# Substitutions in a minibinder against an Arenimonas malthae protein

The target was the Activator of Hsp90 ATPase homologue 1/2-like C-terminal domain-containing protein from Arenimonas malthae.

Target sequence: MGKEVVLAAAPARVFAALVEPAQLTAFWPFTAVESSGVVGGPIVFHGEVGGEAFTDHGVIEAFEPARHFRYRYWSTNHGTEDRPENRMVVDYRLQAEGEGCRLSVTHENLLDAGRVAMMGGVWDYLLGQLRSHVESASVG

Starting binder: MSRKEKIKKEIMKKLKKIMKNYKDMTEEEKEKAVEKFEKYLDELLDKNDEPNIIAKAIFSAGVKLNKL

The two are predicted to dock like this:
Amino acid sequence: MGKEVVLAAAPARVFAALVEPAQLTAFWPFTAVESSGVVGGPIVFHGEVGGEAFTDHGVIEAFEPARHFRYRYWSTNHGTEDRPENRMVVDYRLQAEGEGCRLSVTHENLLDAGRVAMMGGVWDYLLGQLRSHVESASVG
Amino acid sequence: MSRKEKIKKEIMKKLKKIMKNYKDMTEEEKEKAVEKFEKYLDELLDKNDEPNIIAKAIFSAGVKLNKL
Repeated sequence: MGKEVVLAAAPARVFAALVEPAQLTAFWPFTAVESSGVVGGPIVFHGEVGGEAFTDHGVIEAFEPARHFRYRYWSTNHGTEDRPENRMVVDYRLQAEGEGCRLSVTHENLLDAGRVAMMGGVWDYLLGQLRSHVESASVG
Repeated sequence: MSRKEKIKKEIMKKLKKIMKNYKDMTEEEKEKAVEKFEKYLDELLDKNDEPNIIAKAIFSAGVKLNKL
């Protein structure tokens, strides 16, 4: 699954929104985020949807300010065991485009074609929230 | 029954039908069933028909399907 959007915000602003726990909990359905901020270090997302809690247990694979953020994870929300073959990958690549940012997102190892299709719709919603968040920031 | 409750019930009815048979579907059937569901949700959004409920339903549907 892959998506690409052009955001009216600089790459550094978009990157900060994607990696900073305080920002992520403000615009996405996470209740807490605990991040090492280093490649090979842990990153854990806690979320809740419809009264059901979930936890994503991840390891950061890329952390290049304003350019690239990638993590591999397993979620308690998956119907699988936490094994290497069941882990998923989220990859964000950022490129300056004028005064804005071209953001490319891939979400890999989504188990089956129905889940790939569903996550496509979910990402459209999530990217809309990200846009509203980074484009609504005041000048200052 | 309120308009919000009718929309929620219709969305959840469609999702439950997909989930009931999901494990027995082929990969092509899974993809088509979910695409049809998402197209239905897009049509609701185009009508500006309770967009906050539809957005929450999209995210909830993703969570529920992942648990199968």

Nothing was measured; every structure and outcome here came from prediction.

## V34L

Binder V34, in helix 2, rested against target G114, A117 and M118. In silico, the V34L variant's affinity fell far below the starting design's. No reliable pose emerged, suggesting that the target helix left too little room for a longer side chain.

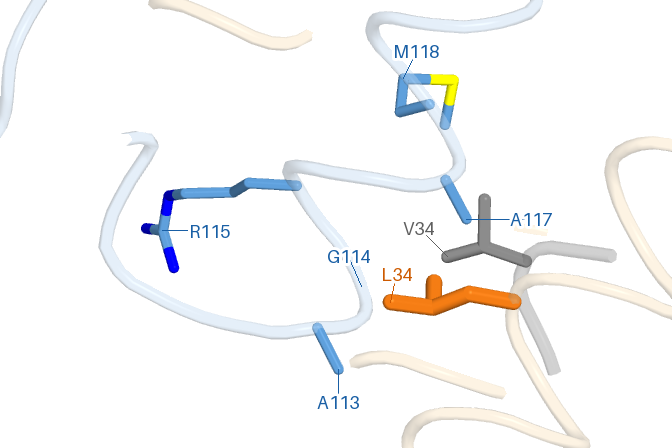
V34L overlaid on the earlier pose near target G114, A117 and M118, with the old side chain gray, the new one orange and target residues blue. Dashes in these pictures mark polar contacts in a single prediction; only those that persist from model to model count as bonds in the text.

## V34M+K67L

Besides replacing V34, this design changed K67 in binder helix 3, which touched target N77 and formed a salt bridge with E52. According to the prediction, the pair made the binder much worse at holding the target. The complex could not be placed with confidence. Crowding at 34 fitted again, though leucine also could not supply the salt bridge.

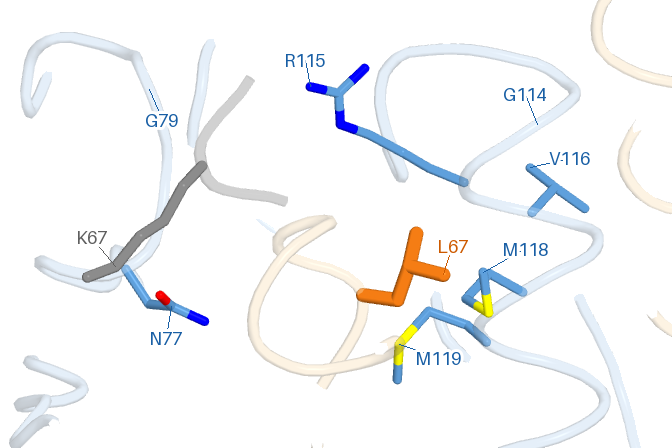
K67L overlaid on the earlier pose near target N77, G79 and R115.

## E27H+V63L

Binder E27 lay beside the like-charged target D112 and hydrogen-bonded to the A113 backbone; binder V63 touched V49 and N77. Against the starting design, predicted binding was far inferior. With no dependable pose, the cause stayed unclear, but removing an apparent charge repulsion had not been enough.

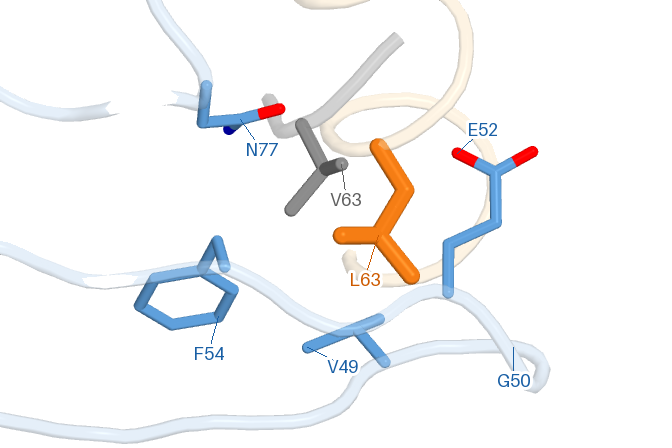
V63L overlaid on the earlier pose near target V49, F54 and N77.

## F37I+L68E

Binder F37 leaned on target M118, while the terminal L68 grazed R115. Computed affinity declined steeply, and no convincing pose remained. Isoleucine may have covered the methionine less well than the ring, although the new glutamate could also have been responsible.

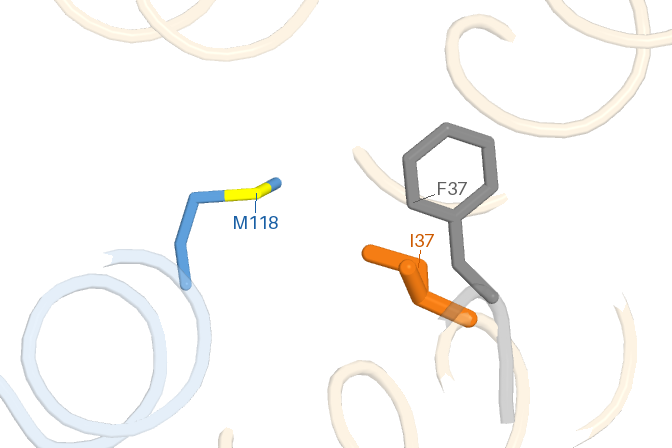
F37I overlaid on the earlier pose beside target M118.

## E38F

Binder E38, in helix 2, touched target M118 and hydrogen-bonded to the G121 backbone. The substitution was predicted to make the binder better at holding the target, and it became the running best. F38 gave up the hydrogen bond and lay against M118 and G121. A glycine leaves a helix surface open, and a flat, nonpolar ring probably suited that patch better than a carboxylate.

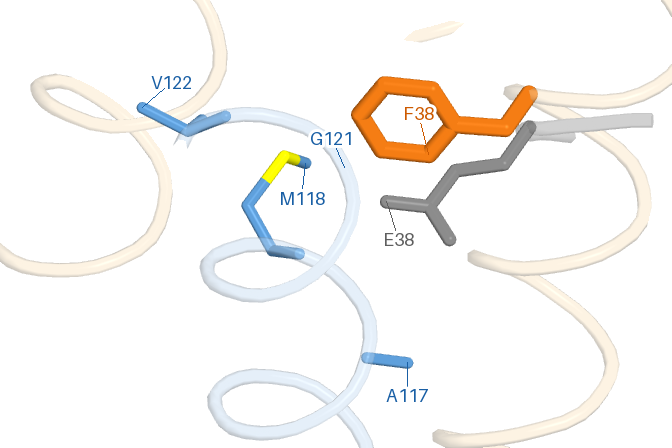
E38F with target A117, M118, G121 and V122.

## F59W+S60D

In helix 3, binder F59 contacted target V122, Y125, L126 and Q129, and S60 brushed V49. Modelled binding was about level with the running best, which was retained. W59 met target P29, F30 and L126, and D60 touched V49, but binder L65 lost its packing against R115. Gains and losses may have cancelled.

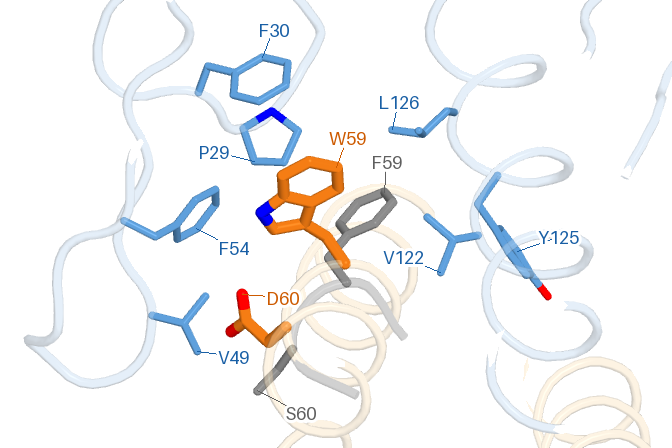
F59W+S60D with target P29, F30, V49 and L126.

## L15F+A55G

Binder L15, in helix 1, only just reached target M118; A55 had no persistent contact in the running best. In silico, affinity improved, and both substitutions were carried forward. F15 settled against M118, G55 skimmed Y125, and binder F59 gained target F54. The ring probably enclosed the methionine more fully, while glycine may have let helix 3 resettle; their contributions were not separated.

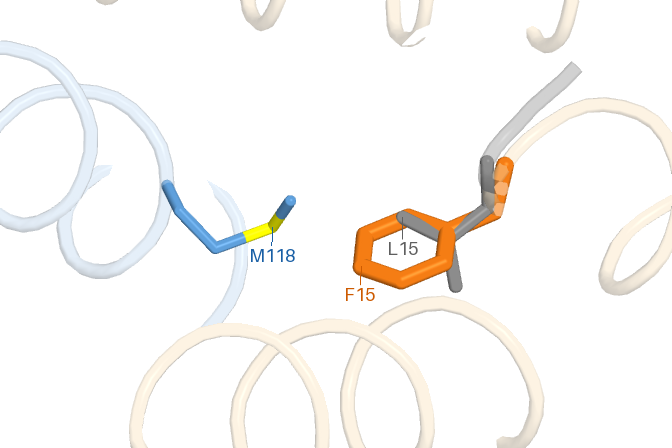
L15F beside target M118.

## Y22E+A61Q

Binder Y22, in helix 1, touched target D112 and G114 and hydrogen-bonded to D112 and the R115 backbone; binder A61 faced M118. The predicted hold on the target was much poorer, without a trustworthy pose. Glutamate would bring negative charge toward D112, and glutamine polar bulk toward M118; either might have been costly.

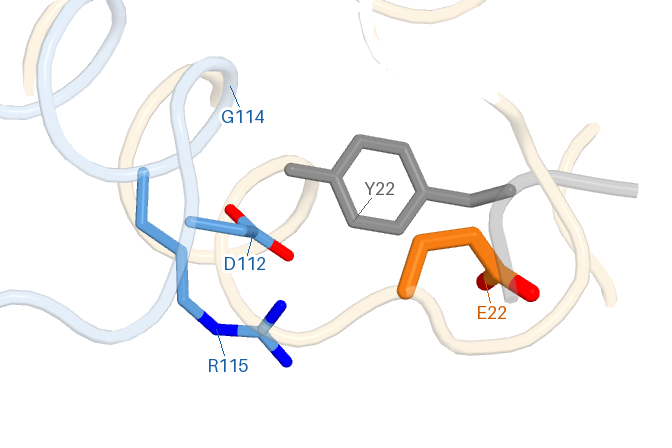
Y22E overlaid on the earlier pose near target D112, G114 and R115.

## I58Y+L65F

Binder I58 rested on target V122. Binder L65 touched R115 and M118, its backbone hydrogen-bonding to R115. Set against the running best, modelled binding was greatly inferior. Y58 met G121 instead and F65 added G114, but binder Y22 and N66 lost hydrogen bonds with R115. The larger rings may have disturbed the fit around that arginine.

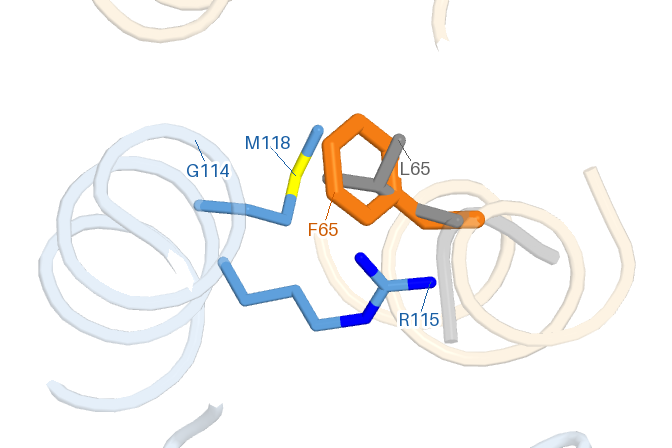
L65F with target G114, R115 and M118.

## F38E+N48M

Binder F38 covered target M118 and G121, whereas N48 had no lasting target contact. Computed affinity dropped sharply, leaving no reliable pose. This agreed with the earlier preference for phenylalanine at 38, although an indirect effect of M48 could not be excluded.

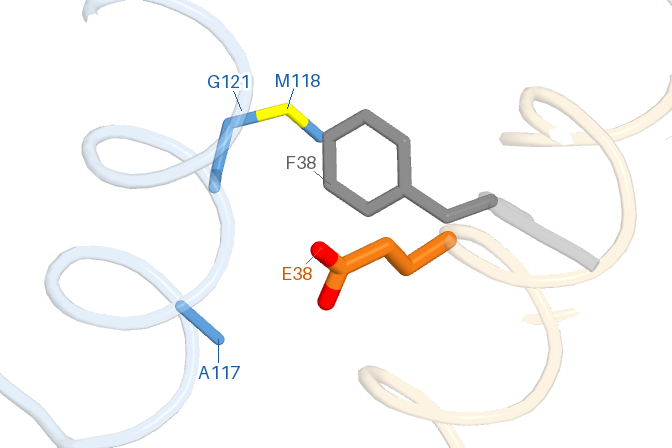
F38E overlaid on the earlier pose near target A117, M118 and G121.

## Y22L+G55V

Binder Y22 hydrogen-bonded to target D112 and R115, and G55 lightly touched Y125. According to the prediction, the variant held the target far less well. Its placement was uncertain. Leucine lacked the hydroxyl for those bonds, and branched valine may have crowded Y125.

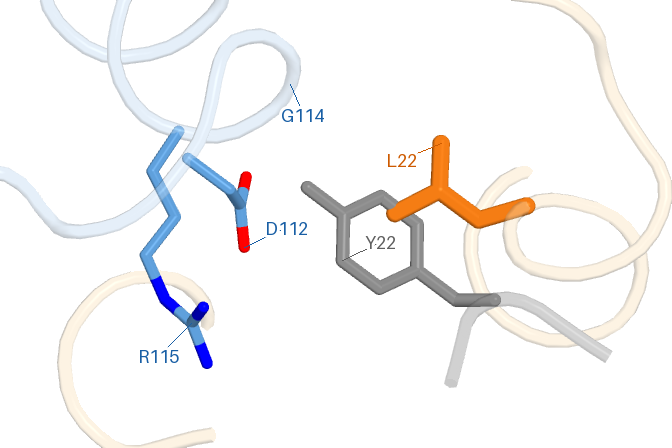
Y22L with target D112, G114 and R115.

## G55A+K64Y

Binder G55 skimmed target Y125, and K64 lay against V49. Predicted binding was far inferior to the running best. A55 contacted Y125, but Y64 found no stable partner, and binder A61 and V63 lost M118 and F54, respectively. Either added bulk could have nudged helix 3 out of place.

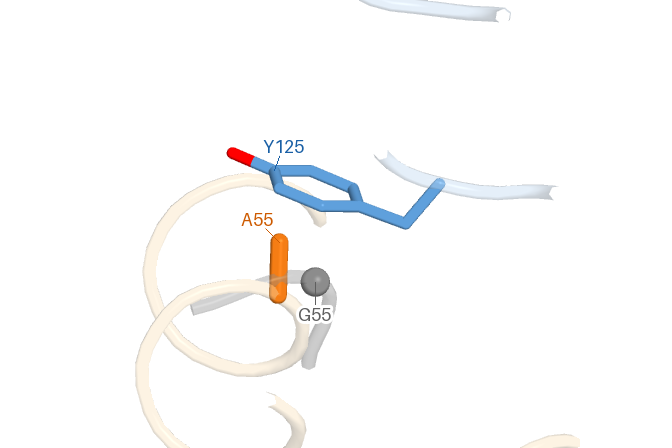
G55A beside target Y125.

## K30L+A61T

Binder K30, in helix 2, formed a salt bridge with target D112, though close to the positive R115; A61 touched M118. In silico, affinity declined heavily. The binder shifted: L30 met A117, T61 only grazed V122, and Y22 lost its bond to the R115 backbone. The salt bridge may have held the binder in register, or threonine may have fitted poorly.

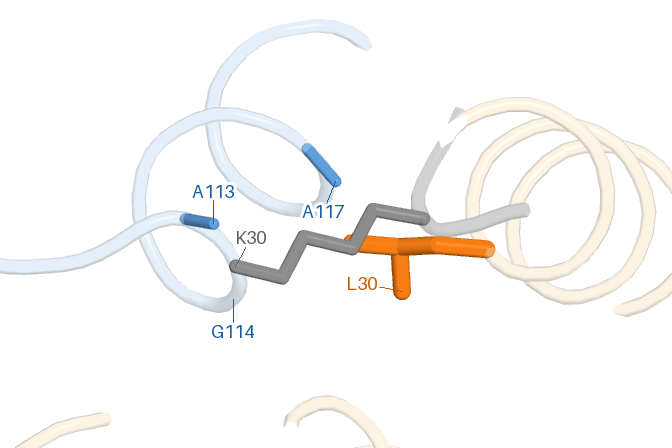
K30L with target A113, G114 and A117, the old binder overlaid on the new pose.

## F59W+N66W

Binder F59 now contacted target P29, F54, Y125 and L126. Binder N66 touched N77 and H78, with a backbone hydrogen bond to R115. The pair was predicted to strengthen the hold on the target and became the running best.

W59 added target F30 and V122. W66 kept the asparagine's contacts and extended to M88, L110, L111, R115 and M119, apparently filling a largely hydrophobic pocket. Since F59W had made little difference alongside S60D, W66 was the likelier contributor, but neither was tested alone.

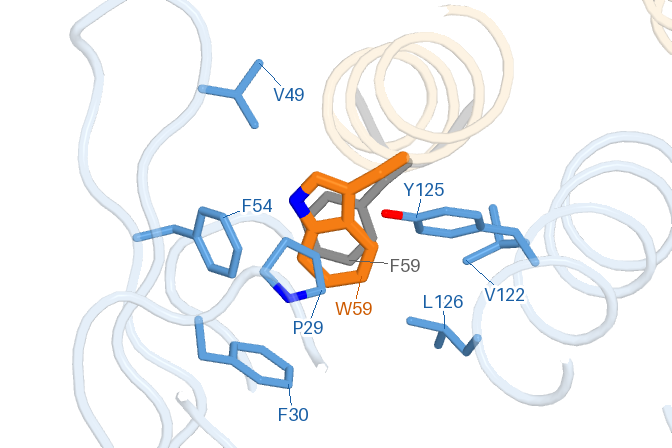
F59W with target P29, F30, F54, V122, Y125 and L126.

## D46E+K64E

Binder D46 made no sustained target contact, and K64 touched target V49. Modelled binding was essentially indistinguishable from the running best, so neither substitution was kept. E46 stayed clear, E64 only brushed V49, and binder W66 lost its contact with N77. The charge at 64 seemed to matter little.

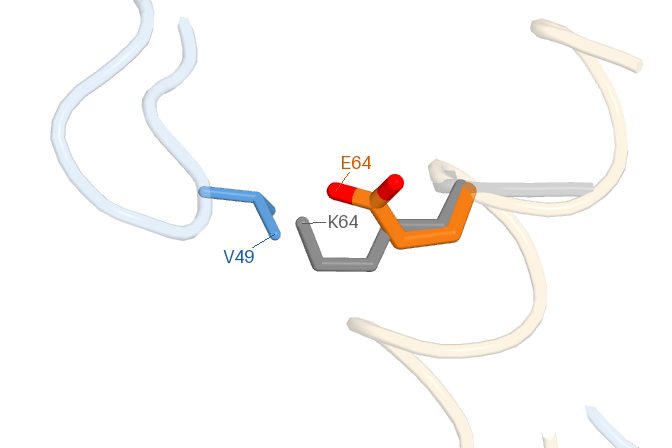
K64E beside target V49.

## Y22R+I58W

Binder Y22 bridged target D112 and R115, and I58 sat against V122. Computed affinity fell far below the running best, with no credible pose. Arginine might have paired with D112 but would also have approached R115, and tryptophan may have fitted badly against V122.

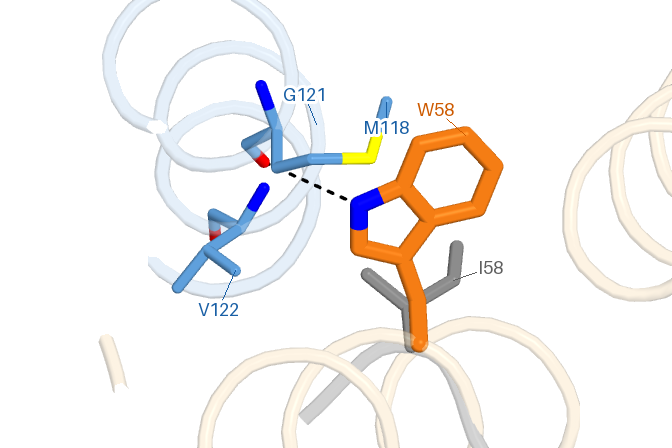
I58W with target M118, G121 and V122.

## Y22W+I58L

The same binder positions, facing target D112, R115 and V122, received more conservative substitutions. The prediction made this binder much worse at holding the target. L58 touched G121 and V122, while W22 retained contact with G114 and R115 but lost D112 and tyrosine's hydrogen bonds. That loss was a plausible cause, though isoleucine's shape may also have mattered.

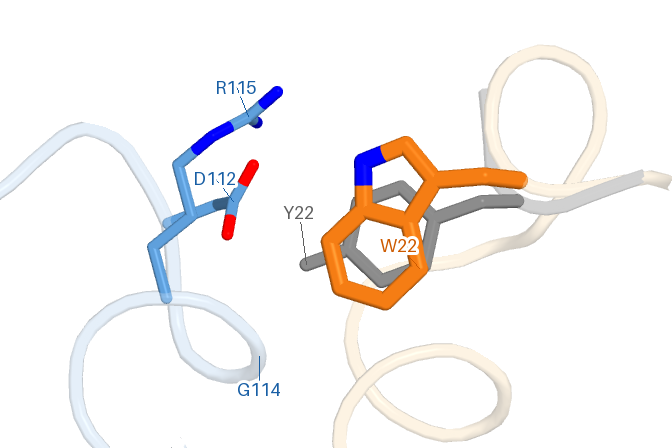
Y22W with target D112, G114 and R115.

## E31S+L65F

Binder E31 touched target A113, and L65 nestled against R115 and M118. Against the running best, predicted binding was far inferior. S31 just reached A117, F65 had no consistent contact, and binder F15 and Y22 lost M118 and D112, respectively. Both designs containing F65 disturbed Y22, suggesting that the ring fitted poorly.

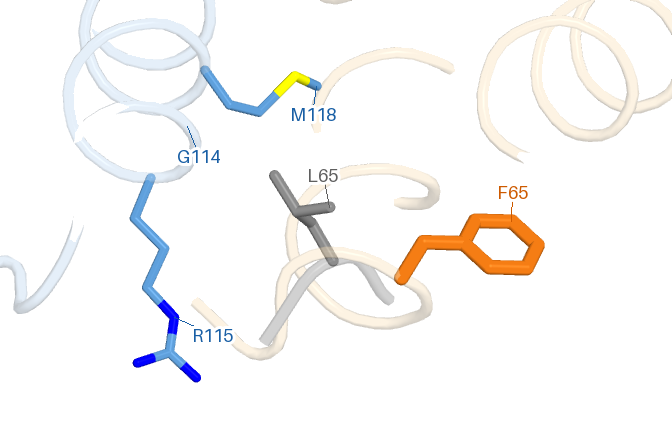
L65F with target G114, R115 and M118.

## The overall best design

The best design carried L15F+E38F+A55G+F59W+N66W. It was predicted to bind far better than the start, with a confidently modelled interface.

Final binder: MSRKEKIKKEIMKKFKKIMKNYKDMTEEEKEKAVEKFFKYLDELLDKNDEPNIIGKAIWSAGVKLWKL

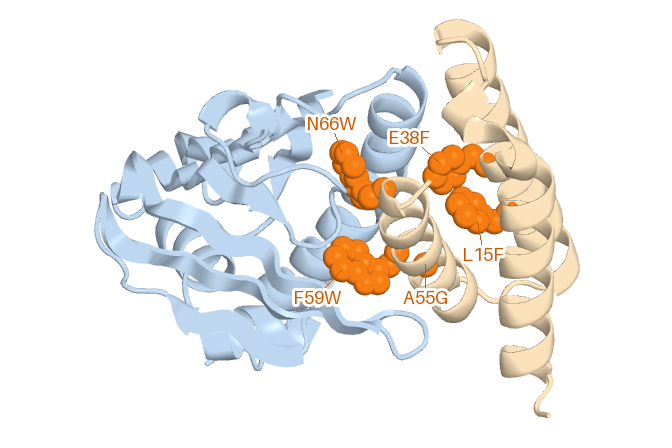
The final complex, with the target pale blue, the binder pale orange and the substituted side chains as orange spheres.

## What this target wants from a binder

The predictions favored a nonpolar collar around target M118: aromatic rings at binder 15, 37 and 38, compact V34 and A61, and leucine at 65, with I58 alongside on V122. They also favored tryptophan at binder 66, toward target M88, L110, L111 and M119, together with an aromatic at 59 against P29, F54 and L126, and glycine at 55 near Y125. At the polar edge, they favored keeping binder Y22 for hydrogen bonds to target D112 and R115, and K30 for its salt bridge to D112.

They argued against lengthening binder 34, returning glutamate to 38, placing phenylalanine at 65, or replacing Y22, I58 or A61. Only the preferences at 34 and 38 rested on single substitutions; the rest were inferred from pairs.